Nanobody variants against a DUF86 domain-containing protein

The starting design was a 118-residue nanobody (VHH): EVQLVESGGGLVQAGGSLRLSCAASGFIFSLSPMGWYRQAPGKQRVVVASIDYRGSTVYPDSVKGRFTISRDNAKNTVYLQMNSLKPEDTAVYYCAKRYVKDGRPLHWGQGTQVTVSS

Its target was a DUF86 domain-containing protein from Actinomycetes: MRTDAELAREALAHLDILRAHLDRGDYSDVLISDAVNMRLAAAIEVIERTSDDFRERAFGDRWKDIWSTRNRIAHGYAAVDGTILRATIENDLPAFESALRILLT

Computed backbone of the complex, before any changes:
Amino acid sequence: MRTDAELAREALAHLDILRAHLDRGDYSDVLISDAVNMRLAAAIEVIERTSDDFRERAFGDRWKDIWSTRNRIAHGYAAVDGTILRATIENDLPAFESALRILLT
Amino acid sequence: EVQLVESGGGLVQAGGSLRLSCAASGFIFSLSPMGWYRQAPGKQRVVVASIDYRGSTVYPDSVKGRFTISRDNAKNTVYLQMNSLKPEDTAVYYCAKRYVKDGRPLHWGQGTQVTVSS
Repeated sequence: MRTDAELAREALAHLDILRAHLDRGDYSDVLISDAVNMRLAAAIEVIERTSDDFRERAFGDRWKDIWSTRNRIAHGYAAVDGTILRATIENDLPAFESALRILLT
Repeated sequence: EVQLVESGGGLVQAGGSLRLSCAASGFIFSLSPMGWYRQAPGKQRVVVASIDYRGSTVYPDSVKGRFTISRDNAKNTVYLQMNSLKPEDTAVYYCAKRYVKDGRPLHWGQGTQVTVSS
């Protein structure tokens, strides 16, 4: 069974790869956005496996919105708006990552 | 399409200060490492400041303590504050979006001229 710290480091590794995908092109390219979205969803799924206490300390009330983002990606519905996901990544991903890094220090 | 537009260059006396700005578009700026480079006449383009997505900065010894790179993710802008300017700082200054993986420059702006007179 992996500790909360081990899971957080795994999630951060997915985010590192997410950012490296953007070396190859912009989010508007479907190949890039598919790869980016997959890594974002994987990172969130890893964090879902952490303790409730870890998620409360890292995200508090925001965890529900974070998990909702993963569900939108995983379901792949026609209603998934790449503009919304791009804005989420651009505006919210830094705070998601920072919250994890703070608890690992 | 990646666009990087530098501004703020000009003529300044030795010992003076300038602040360069680089307006970025066409990519997710908040996740991208950025840098400032300069090219003096007849010389190769060299790095003078770099900043990663978390705000961590690196400088070569030639400008350390005099130049400060910073970023404003809300404005999609990277800055270079240049203090205690010397004639040897005269160059065209370029903003660059850098590769995440290895930090090498990927996309360049058009450049802005900085001239430091004695």

Residues are numbered sequentially along each chain, not by an antibody scheme. Nothing was measured at the bench: every structure and outcome came from computational prediction.

The nanobody sat on a mostly helical surface. In CDR1, I28 lay against target Y27, R86 and E90, S30 hydrogen-bonded to the backbone of target E90, and L31 rested on target R19, L22 and L93. In CDR2, Y53 hydrogen-bonded to target R19, E97 and R101, while R54 lay alongside that same R101. CDR3 gathered around target D23, which met the side chains of binder Y99 and V100 and the backbone of V100 and K101. Each change was made on the incumbent, the best design up to that point.

Step 1. Changing S to K at position 30 in CDR1 was predicted to make binding far worse. The serine had hydrogen-bonded to the backbone of target E90, whereas the lysine variant could not be placed reliably on the target. A long, charged side chain may not fit so near the helix. The starting design remained the incumbent.

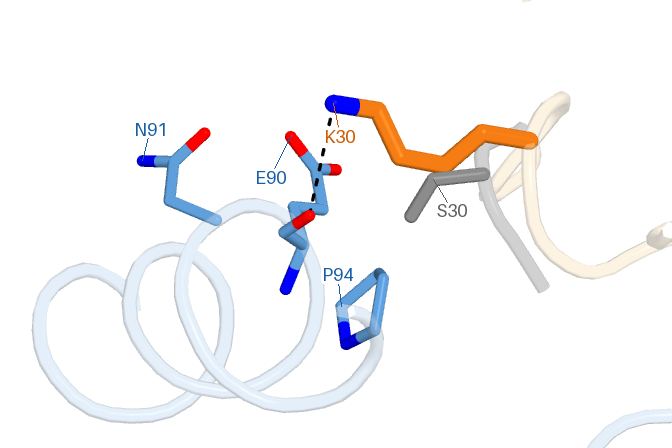
S to K at position 30, with the old side chain in gray, the new one in orange, and target E90, N91 and P94 in blue. The close-ups each come from a single predicted structure, whose polar contacts are dashed; some don't hold up in repeat predictions, and the text doesn't count them.

Step 2. With F to R at position 27 in CDR1, computed binding went down sharply, and F27 stayed. The phenylalanine had only grazed target D26 and R86, so its contacts do not explain why the variant lacked a dependable pose. The ring may instead support the shape of the loop.

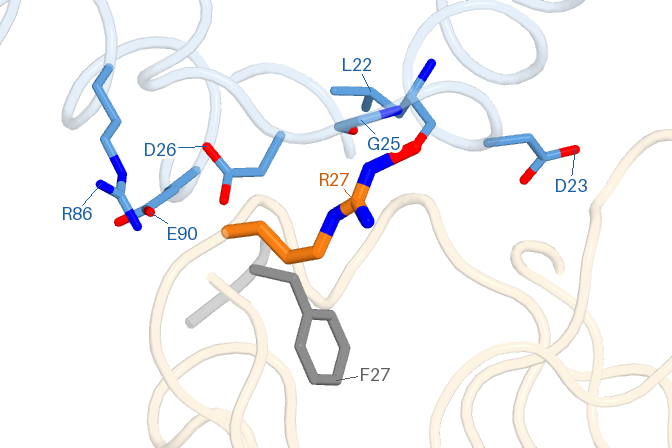
F to R at position 27, shown with target L22, D23, D26, R86 and E90.

Step 3. The change of I to F at position 28 came out far behind in the prediction and was dropped. This CDR1 isoleucine had nestled among target Y27, R86 and E90. With phenylalanine, the model found no convincing arrangement, perhaps because a rigid ring is too large for that space.

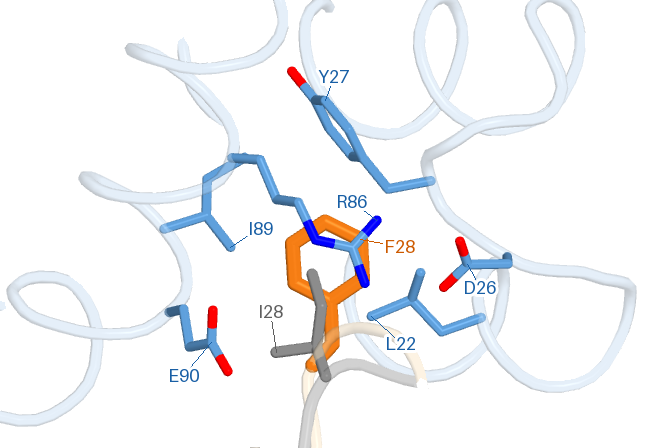
I to F at position 28, laid onto the earlier design's pose, with target L22, Y27, R86, I89 and E90.

Step 4. The variant with Y to T at position 99 in CDR3 was predicted to bind better and became the incumbent. Threonine lay against target D23 just as tyrosine had, and binder L106 now reached D23 too. Removing the bulky ring plausibly let the loop settle more closely around this aspartate.

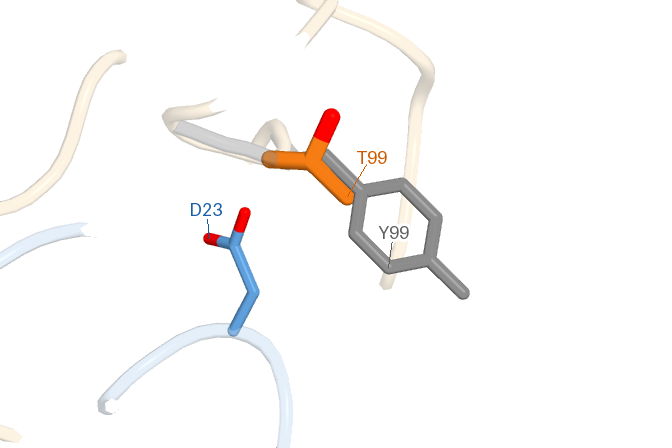
Y to T at position 99, beside target D23.

Step 5. After R to Q at position 54 in CDR2, predicted binding was essentially unchanged. Arginine had pressed against target R101, bringing like charges together, while glutamine only brushed target E97 and R101. Relief from repulsion may have offset the lost packing. The incumbent kept R54.

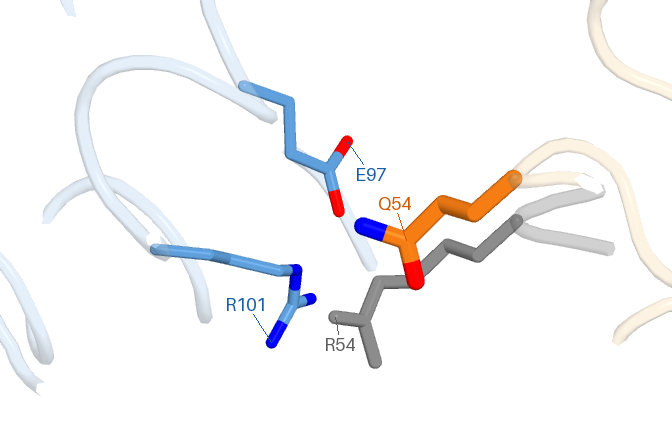
R to Q at position 54, with target E97 and R101.

Step 6. Changing V to T at position 100 in CDR3 reduced predicted binding, so valine was retained. It had touched target R19, A20 and D23. Threonine kept the R19 contact and the backbone hydrogen bond to D23, but traded packing against A20 and D23 for another hydrogen bond to D23. Elsewhere, binder I28 replaced L31 against target L22. Since valine and threonine are similar in shape, nonpolar contact seemed to be worth more here than the added hydrogen bond.

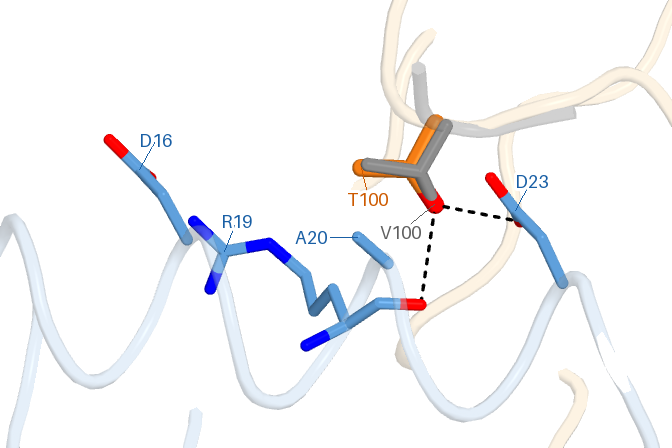
V to T at position 100, among target D16, R19, A20 and D23.

Step 7. The change of L to D at position 106 in CDR3 was predicted to be very harmful and was not kept. Leucine had leaned on target D23, and the aspartate variant had no trustworthy placement. Repulsion between neighboring carboxylates is a likely cause, along with the loss of leucine's packing.

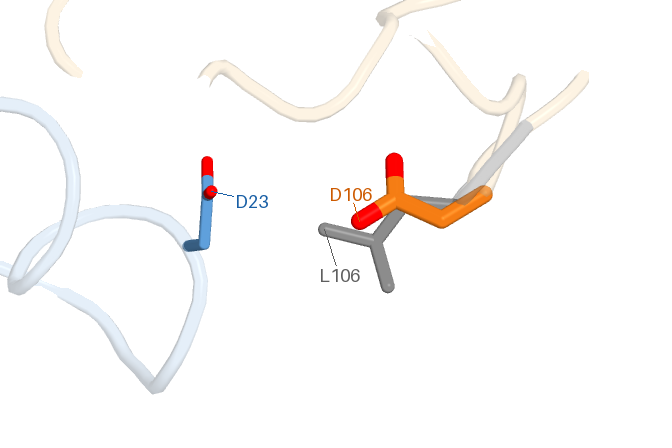
L to D at position 106, next to target D23.

Step 8. Computed binding went up with S to V at position 30, which joined T99 in the incumbent. The hydrogen bond to the backbone of target E90 gave way to packing against E90 and P94. A compact nonpolar side chain probably suits the neighboring proline ring better than a hydroxyl does.

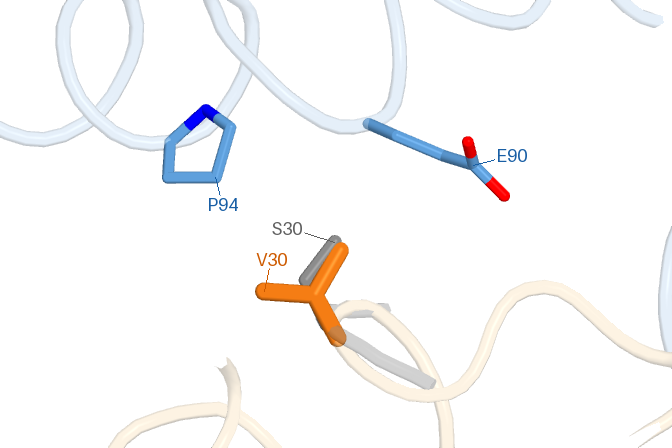
S to V at position 30, with target E90 and P94.

Step 9. A variant carrying V to Y at position 30 was predicted to bind far worse, leaving V30 in place. Valine had fitted against target E90 and P94, but tyrosine left the position of the whole nanobody uncertain. Together with the lysine result, this suggested a size limit at the site, whether the side chain was charged or aromatic.

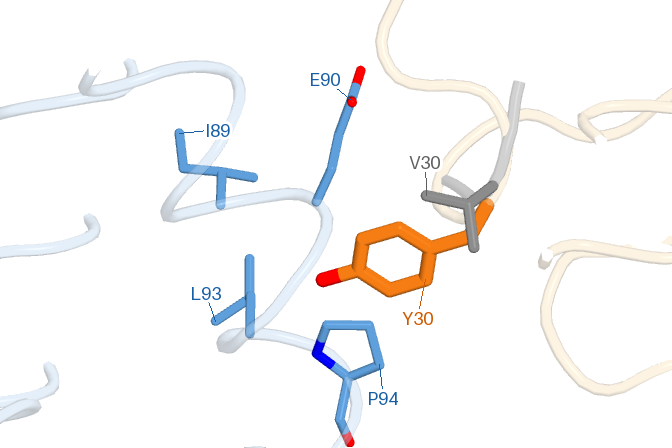
V to Y at position 30, near target I89, E90, L93 and P94.

Step 10. With G to S at position 26 in CDR1, the design came out behind in the prediction, and glycine was kept. Glycine had marginal contact with target D26, and serine had similarly faint contact with D26 and R86. These contacts explain little, though the loop may need a backbone conformation that glycine adopts more easily.

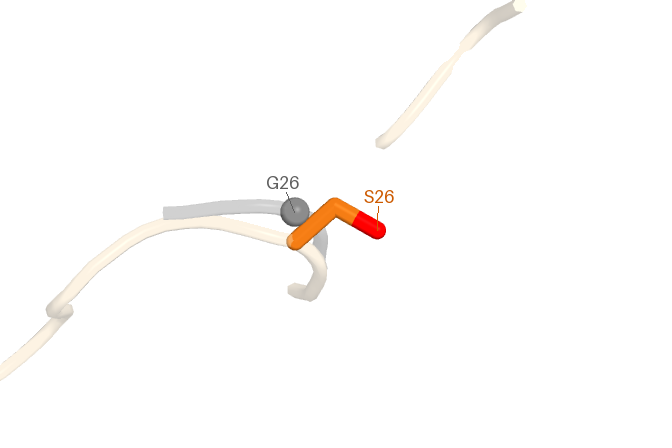
G to S at position 26, with no target residue near enough to be drawn.

Step 11. Predicted binding was reduced by R to S at position 54, and the incumbent stood. Serine removed the like-charge pairing with target R101, but made no consistent contact with the target at all. Since the longer glutamine had been tolerated, some reach toward the target helix appeared to matter.

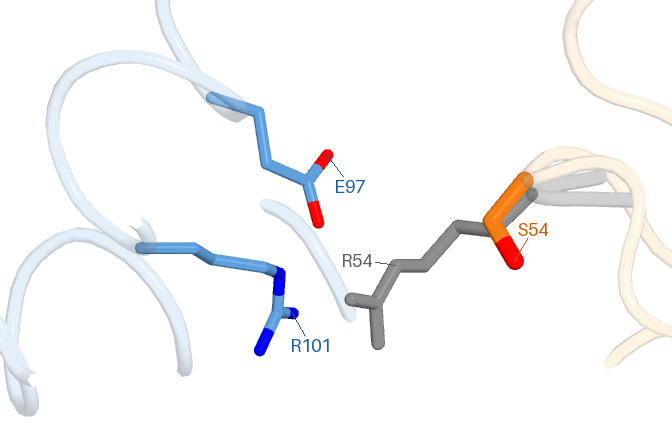
R to S at position 54, shown with target E97 and R101.

Step 12. Changing V to R at position 100 sent computed binding steeply down, and the variant was set aside. Valine had sat against target R19, A20 and D23, whereas arginine yielded no reliable complex. Although it might in principle pair with D23, it was probably too long for the site and would bring positive charge near R19.

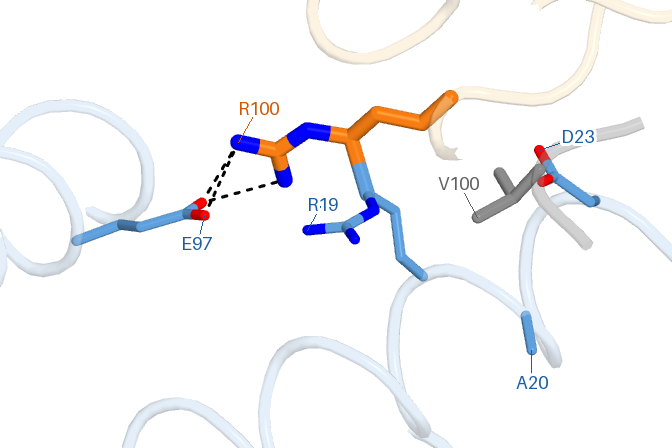
V to R at position 100, with target R19, A20, D23 and E97.

Step 13. The charge reversal R to E at position 54 was predicted to be harmful, so R54 stayed. Glutamate replaced the like-charge contact with a salt bridge to target R101, but it also sat close to the negative target E97. With both charges present on this patch, the change seemingly swapped one repulsion for another while giving up arginine's packing.

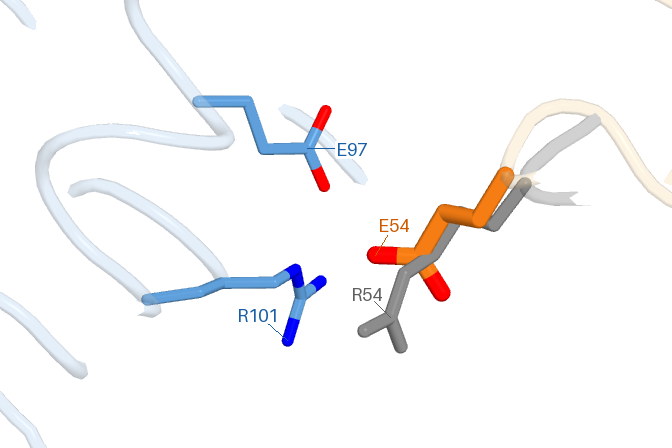
R to E at position 54, beside target E97 and R101.

Step 14. With Y to H at position 53 in CDR2, predicted binding improved, and H53 entered the incumbent alongside V30 and T99. Histidine preserved tyrosine's hydrogen bonds and packing with target R19 and E97, but lost the hydrogen bond to R101. The contacts alone do not account for the gain. The smaller ring, which can both donate and accept hydrogen bonds, may fit more comfortably between R19 and E97.

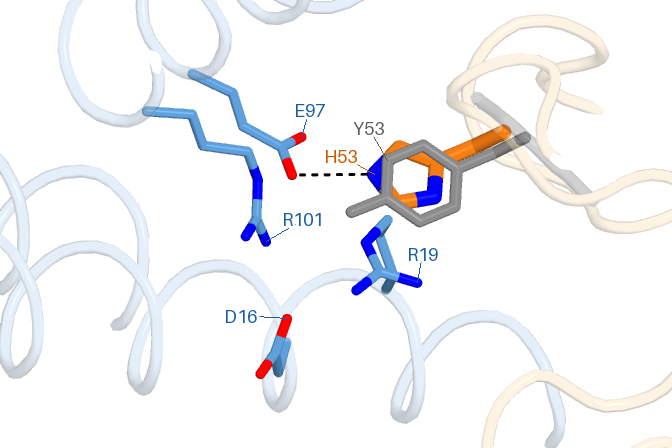
Y to H at position 53, among target D16, R19, E97 and R101.

Step 15. The change of L to D at position 106, now made on the updated incumbent, came out far behind in the prediction again. Leucine had still been resting on target D23, and aspartate again left no credible pose. The changes in the other loops evidently could not offset the presumed charge repulsion, and L106 was retained.

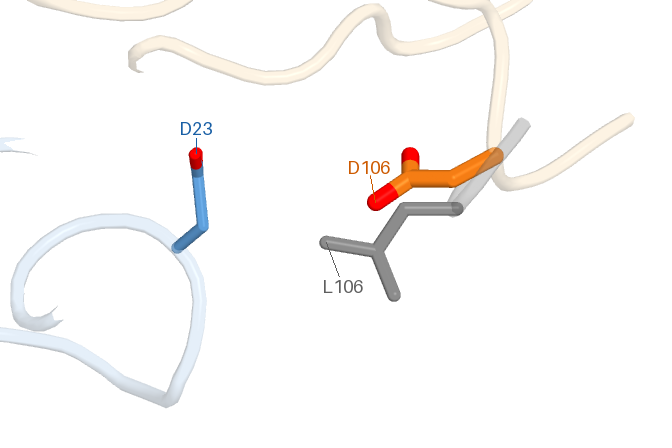
L to D at position 106, shown with target D23.

Step 16. Changing L to Q at position 31 in CDR1 was predicted to be harmless but brought no clear gain, so leucine stayed. It had contacted target R19, L22, I89 and L93. Glutamine kept only the contact with R19 and added a hydrogen bond to it, which may have compensated for the lost hydrophobic packing.

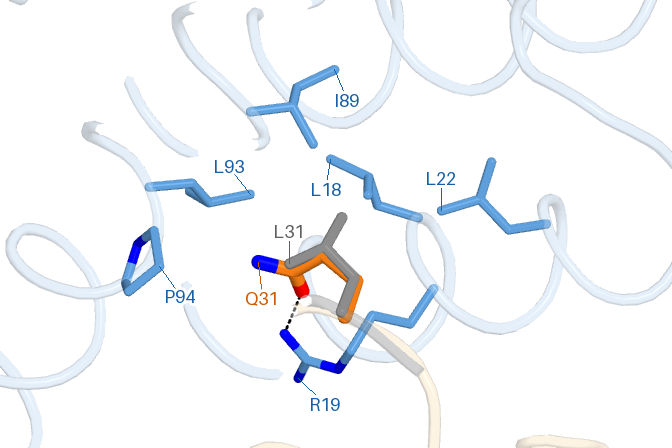
L to Q at position 31, with target L18, R19, L22, I89, L93 and P94.

Step 17. The variant with I to V at position 28 was predicted to bind far worse and was not carried forward. Valine still touched target Y27 and E90, but contacted L22 in place of R86. Binder V30 lost target P94 and binder L31 lost target L22, while binder K97 gained a salt bridge to target D23. Removing a single carbon apparently shifted how the nanobody sat, at a cost the salt bridge did not cover.

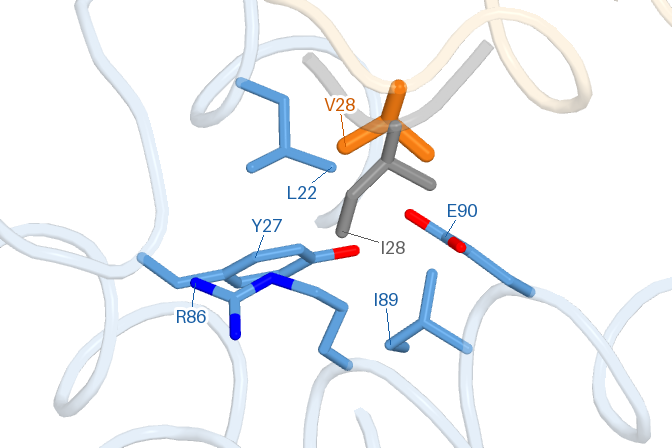
I to V at position 28, among target L22, Y27, R86, I89 and E90.

The best design overall was the incumbent from step 14, combining S to V at position 30, Y to H at position 53 and Y to T at position 99. It was predicted to bind far better than the start, and its interface was modelled with confidence.

Final sequence: EVQLVESGGGLVQAGGSLRLSCAASGFIFVLSPMGWYRQAPGKQRVVVASIDHRGSTVYPDSVKGRFTISRDNAKNTVYLQMNSLKPEDTAVYYCAKRTVKDGRPLHWGQGTQVTVSS

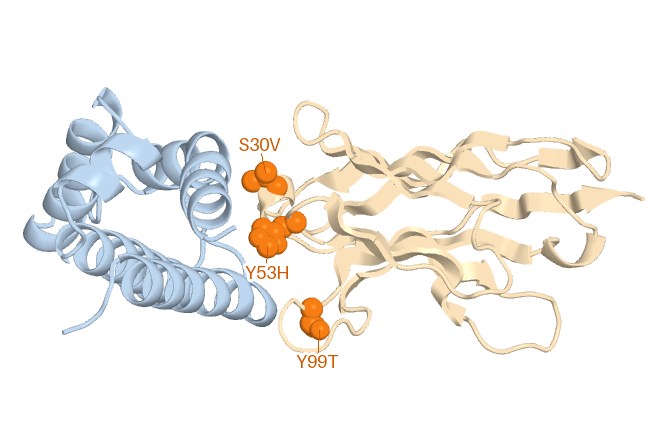
The whole final complex, with the target in pale blue, the binder in pale orange and the side chains that differ from the start as orange spheres.

For this target, the predictions favored closely sized side chains across all three binder loops. In CDR1, they favored isoleucine at 28 against target Y27, R86 and E90, and a compact nonpolar valine at 30 against target E90 and P94. Position 31 accepted leucine or glutamine, while binder G26 and F27 were best left alone despite their slight contacts. In CDR2, histidine was preferred at 53, hydrogen-bonding to target R19 and E97, with a long, non-acidic arginine or glutamine at 54. In CDR3, the preferred arrangement surrounded target D23 with a small threonine at 99, nonpolar valine at 100 and leucine at 106, and backbone hydrogen bonds from 100 and 101.

The predictions disfavored a larger or smaller side chain at 28, bulk at 30, a short or acidic residue at 54, a polar or long charged residue at 100, and an acid at 106. An added hydrogen bond or salt bridge did not improve predicted binding in the variants that gave up packing to gain it.